Side-chain changes in a minibinder against a GNAT family N-acetyltransferase

The target is a bacterial GNAT family N-acetyltransferase: MFTLRPLTETDSIEQLTALLHRAYAGLAAMGLRYTAVDQSAAVTRRRIADGLCLLAWREDALVGTITVHHPKPASSCPQFRQPDGAVLMQFGVDPVWRGYGLGSQLMDAAEDWARRQGYRRIRLDTAEPAAHLVARYAKRG

The starting binder is: MLTKEQAFDLLAFIINSKADDEEDRKAAKKVIKEILRAIEKSKNGSDIEIIFFFRNSGDGRSTVIKS

Nothing was measured in a laboratory: the structures and the effect of every change are computed predictions.

The first trial makes F13E, I51V and S62V. In the binder's first helix, F13 touches target Y24, L27 and L133. On its strands, I51 pairs with the backbone of target I122 and L124, and S62 grazes target Q79. The mutations are predicted to spare affinity, and the starting design remains the running best. E13 forms salt bridges with target R98 and R136, V51 keeps the pairing, and V62 meets Q79. Ionic contacts may simply offset lost hydrophobic ones.

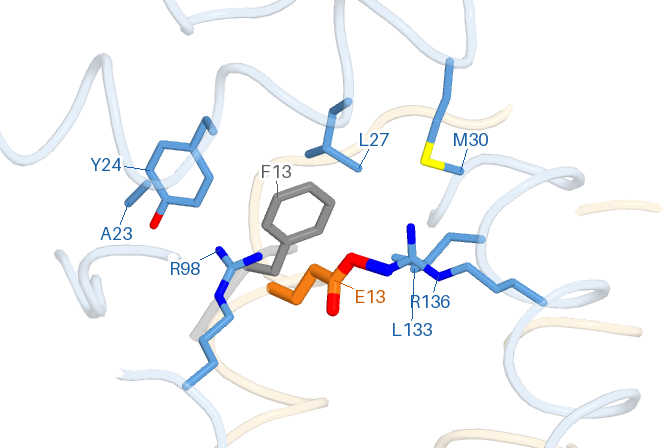
F13E near target Y24, L27, R98 and R136, with the old side chain gray, the new one orange and target residues blue. Throughout, dashed lines are the polar contacts of just the one model drawn; only those that persist from model to model count as bonds in the text.

The second trial combines F8L, L11E and I51M. Binder F8 lies against target G103, S104 and M107, L11 against target F91 and L124, and I51 against target R121 and R123. Next to the running best, the variant is predicted to bind worse. It cannot be placed reliably, though burying a charge at position 11 is a plausible cause.

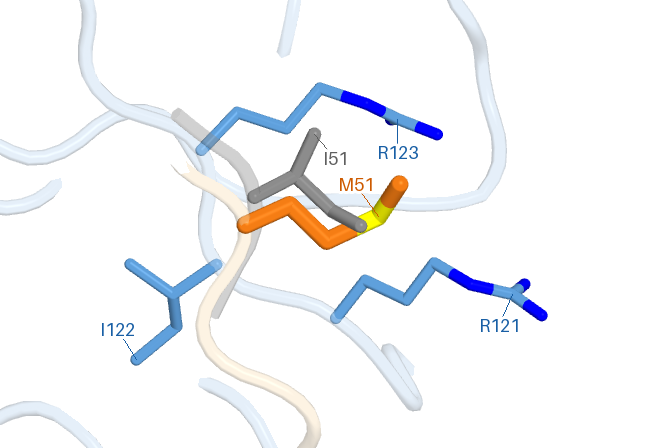
I51M with target R121, I122 and R123.

The third trial makes S17P and F53G. Binder S17, in a loop, skims target Y34 and residues 126 to 129, while F53, on the first strand, sits among target C77, Q79, F80, L124 and D125. Modelled binding suffers, and no trustworthy arrangement emerges. Glycine removes the ring and proline restricts the loop, so either could be responsible.

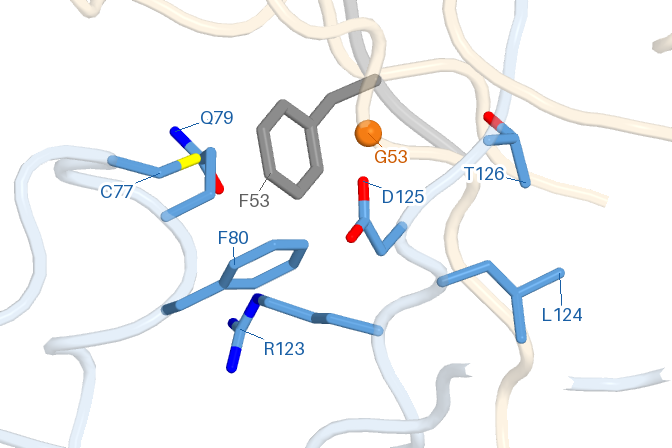
F53G with target C77, Q79, F80 and L124.

The fourth trial pairs F13E with S17A, replacing the ring beside target Y24 and L27 and the serine near target P129. The mutations boost predicted affinity, and both enter the running best. E13 bridges to target R98 and R136, A17 rests on P129, and binder A19 gains a backbone hydrogen bond with target E128. Since F13E brought no gain with its earlier partners, S17A may contribute, but neither is tested alone.

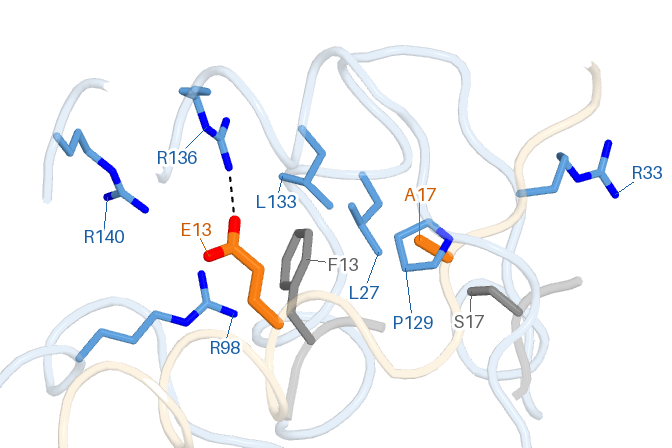
F13E and S17A with target R98, P129, L133 and R136.

The fifth trial makes L2I, R25A and F53L. Binder L2 touches target Y137, R25 in the second helix pairs with target E128, and F53 adjoins target C77 and F80. The variant is expected to bind less well than the running best. I2 keeps its contact, but A25 loses the salt bridge, and L53 loses C77 and a backbone bond to target T126. Either loss could matter.

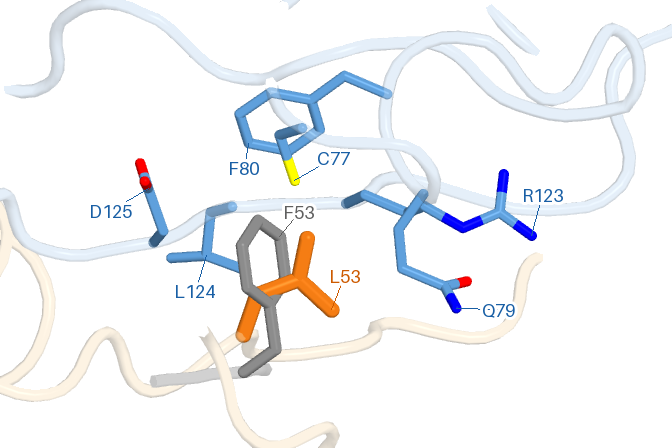
F53L with target C77, Q79, F80 and D125.

The sixth trial introduces K4N and F54T. Binder K4, in the first helix, forms a salt bridge with target D108, and strand residue F54 covers target T126 and E128. Computed binding suffers. The complex is too uncertain to read, although removing a charge pair and an aromatic surface could explain the decline.

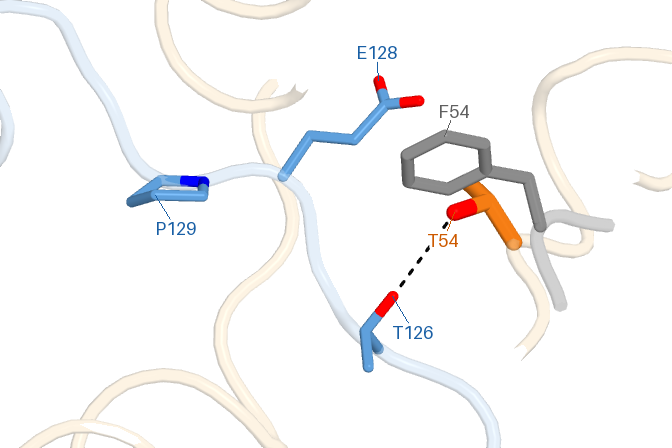
F54T with target T126, E128 and P129.

The seventh trial makes K18V and D20E in the loop between the binder's helices. K18 bonds to the backbone of target R33 and touches target A127, while D20 has no lasting partner. The mutations compromise predicted affinity. V18 touches both residues but loses the hydrogen bond, a possible cause, and E20 remains unengaged.

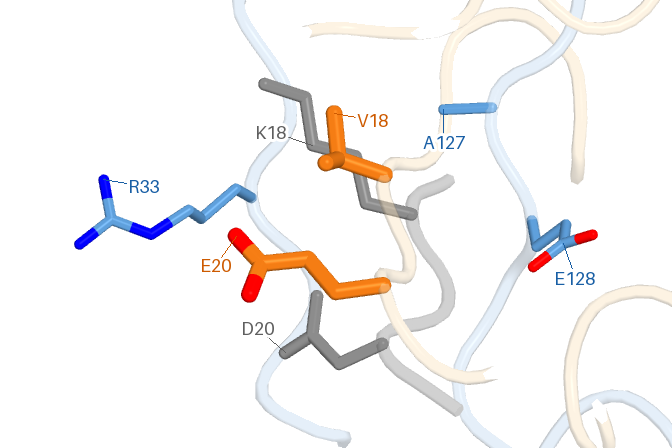
K18V and D20E with target R33, A127 and E128.

The eighth trial combines I15N, K18V and A19V. Binder I15, late in the first helix, contacts target L88 and L124, while K18 and A19 bond to the backbones of target R33 and E128. The variant is predicted to bind far better and becomes the running best. N15 hydrogen-bonds to the backbone of target Q90, F91, D125 and A127, V18 bonds to target T35, and V19 makes only glancing contact. Binder L10 now reaches target G26, L27 and M30, and E13 bonds to the backbone of target residues 25 to 27. The asparagine amide probably satisfies polar groups that isoleucine cannot, though the gain belongs to the three mutations together.

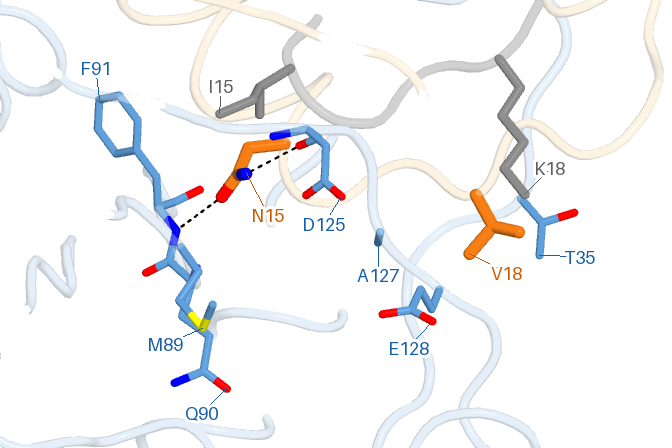
I15N and K18V with target T35, Q90, F91, D125 and A127.

The ninth trial makes L11R and I51T. Binder L11 leans on target F91 and L124, and I51 on target R121 and R123. Predicted binding suffers severely, leaving no dependable structure. Both charges tried at position 11 accompany losses, suggesting a need for a nonpolar residue, although position 51 also changes each time.

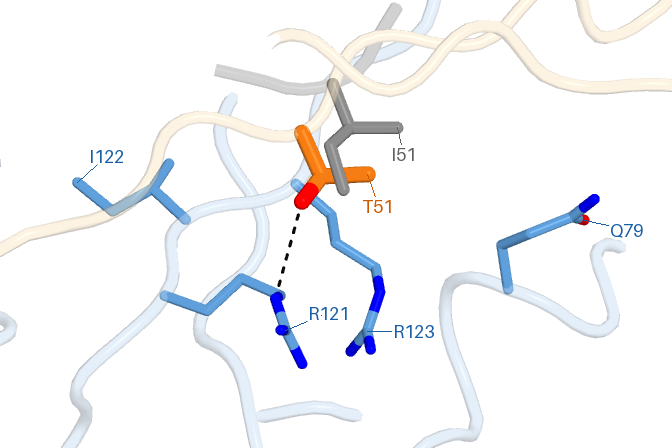
I51T with target R121, I122 and R123.

The tenth trial makes D24E, V31I and F53Y. In the binder's second helix, D24 touches target R33 and V31 target M30, while F53 adjoins target C77 and F80. The mutations greatly compromise modelled affinity. E24 gains a salt bridge with R33 and I31 keeps M30, but the Y53 ring retains only target Q79. Its hydroxyl may not fit the site.

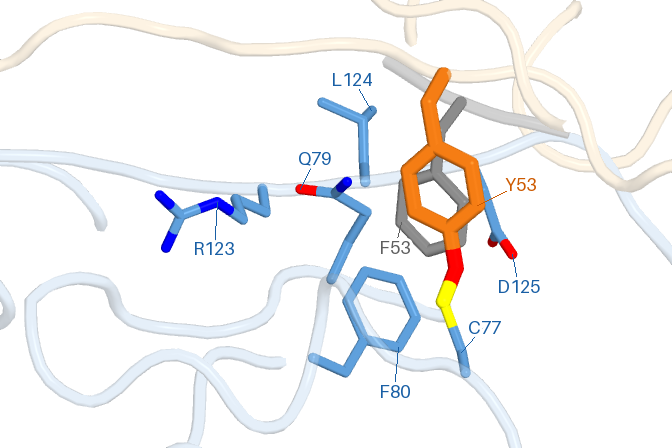
F53Y with target C77, Q79 and F80.

The eleventh trial combines D24E and F53Y, whose original contacts are as just described, with A27I, at a helical alanine that brushes target L32. The variant is predicted to bind worse than the running best. I27 reaches target M30, G31 and L32, while Y53 bonds to target R123 but leaves C77 and F80. The added helix packing may soften the loss.

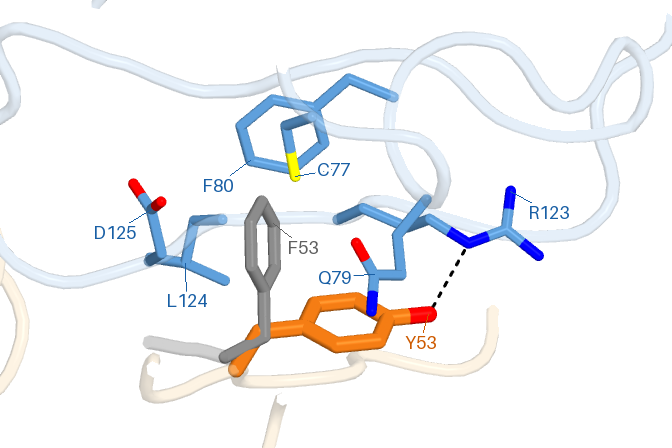
F53Y with target Q79, F80 and R123.

The twelfth trial makes E13W and F54L. Binder E13 hydrogen-bonds to target Y34 and the backbone of A25, G26 and L27, and F54 touches target T126. Expected binding suffers. L54 keeps its contact, whereas W13 lies against target Y24 and L27 without those hydrogen bonds, the likelier source of the loss.

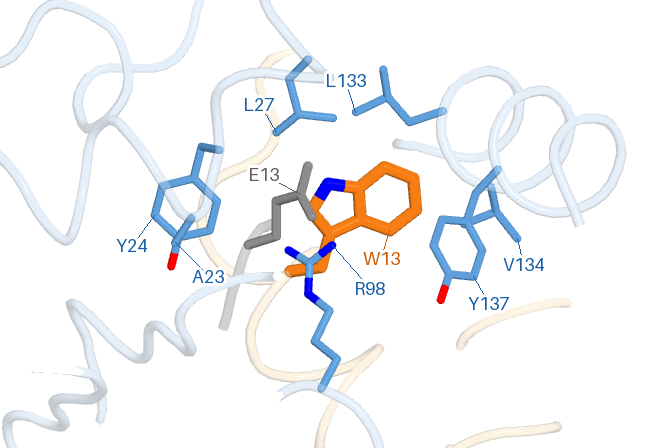
E13W with target Y24, L27 and R98.

The thirteenth trial pairs D20E with F53Y. Binder D20 scarcely reaches target P129, and F53 sits against target C77 and F80. The mutations sharply reduce predicted affinity. E20 stays peripheral, while Y53 again trades those contacts for target R123, apparently a poor exchange.

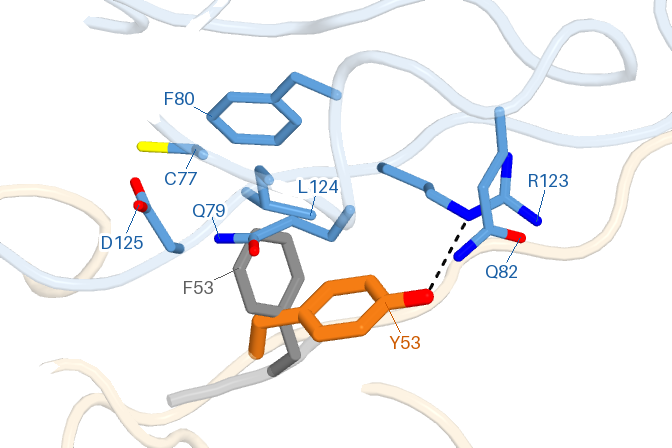
F53Y with target C77, F80, Q82 and R123.

The fourteenth trial makes V31I and F53Y, at residues touching target M30 and F80 respectively. Next to the running best, the variant is modelled to bind far worse. I31 has no stable contact, and Y53 bonds to target R123. Binder L10 also loses target G26 and L27, suggesting that the disturbance spreads to the first helix.

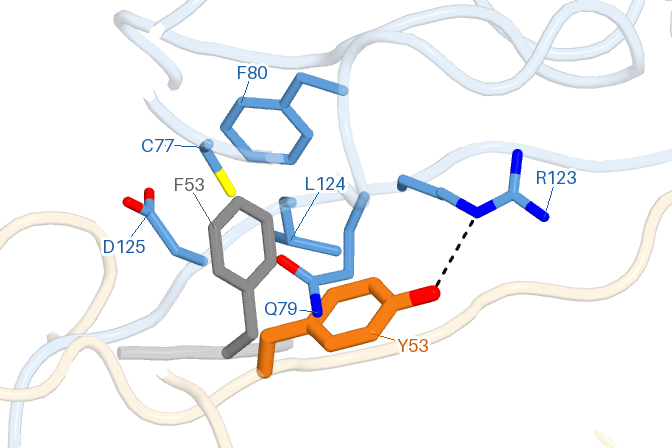
F53Y with target Q79, R123 and D125.

The fifteenth trial combines L10M and F53Y. Binder L10 lies on target G26, L27 and M30, and F53 beside target C77 and F80. Computed binding suffers heavily. M10 keeps only M30, and Y53 again misses C77 and F80, so packing probably weakens at both sites.

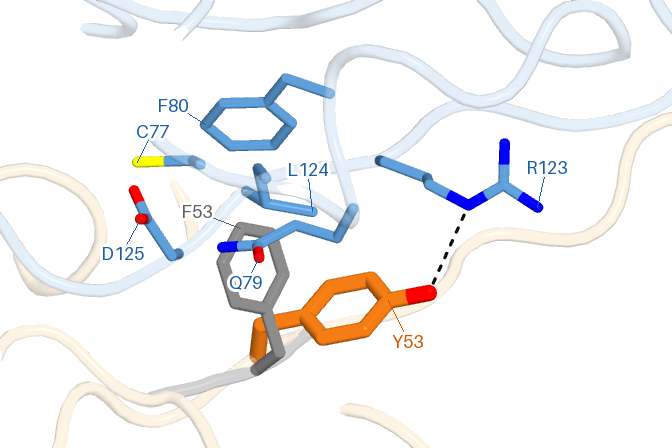
F53Y with target C77, F80 and R123.

The sixteenth trial makes A17I and F53Y. Binder A17 touches target Y34 and bonds to the backbone of A127, and F53 occupies its usual site by target F80. The mutations strongly compromise predicted affinity. I17 preserves both contacts, while Y53 turns to target R123. Tyrosine is never tested alone, but losses with such varied partners implicate it.

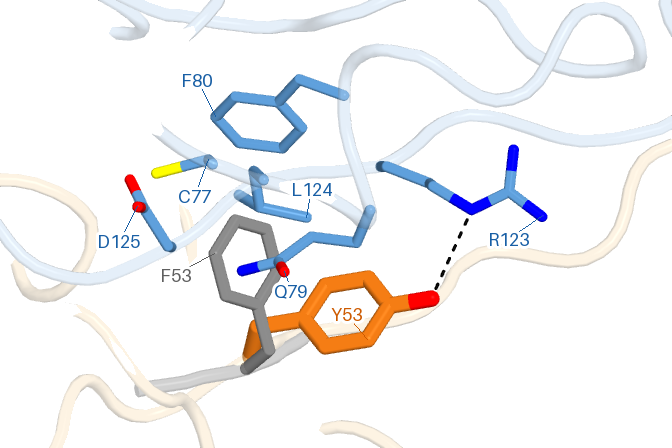
F53Y with target F80, R123 and L124.

The seventeenth trial pairs E13D with F53N. Binder E13 bonds to target residues 25 to 27 and Y34, and F53 contacts target C77, Q79 and F80. The variant is predicted to bind worse than the running best. Of those hydrogen bonds, D13 keeps only the one to G26, while adding a salt bridge with target R98. The N53 side chain touches only Q79. Both replacements may be too small for their sites.

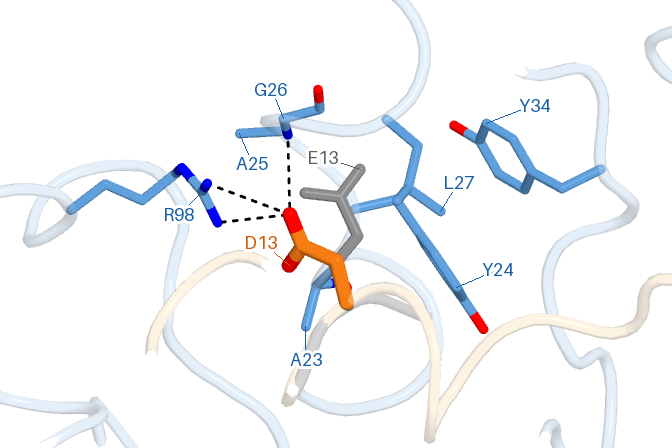
E13D with target G26, L27, Y34 and R98.

The best design overall comes from the eighth trial, carries F13E, I15N, S17A, K18V and A19V, and is predicted to bind far better than the start: MLTKEQAFDLLAEINNAVVDDEEDRKAAKKVIKEILRAIEKSKNGSDIEIIFFFRNSGDGRSTVIKS

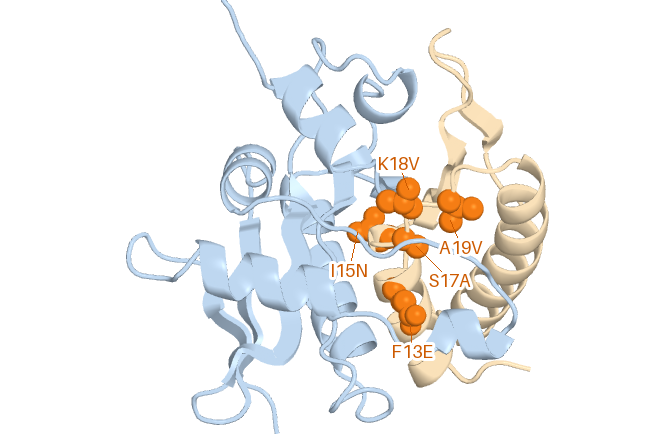
The final complex, with the target pale blue, the binder pale orange and side chains that differ from the start as orange spheres.

The predictions favor a binder whose strand, through positions 49 to 53, pairs with the backbone of target R120, I122 and L124. Position 53 is best served by phenylalanine against target C77, Q79 and F80, since every variant with glycine, leucine, asparagine or tyrosine there fares worse. Along the first helix, they favor hydrophobic F8, L10 and L11, facing target M107, L27 and F91 respectively, with charge at position 11 best avoided.

They also favor polar side chains where the target offers backbone partners: asparagine at binder position 15, and glutamate rather than aspartate or tryptophan at 13, followed by a loop of small nonpolar residues at 17 to 19. Because the mutations come in groups, each preference remains an inference.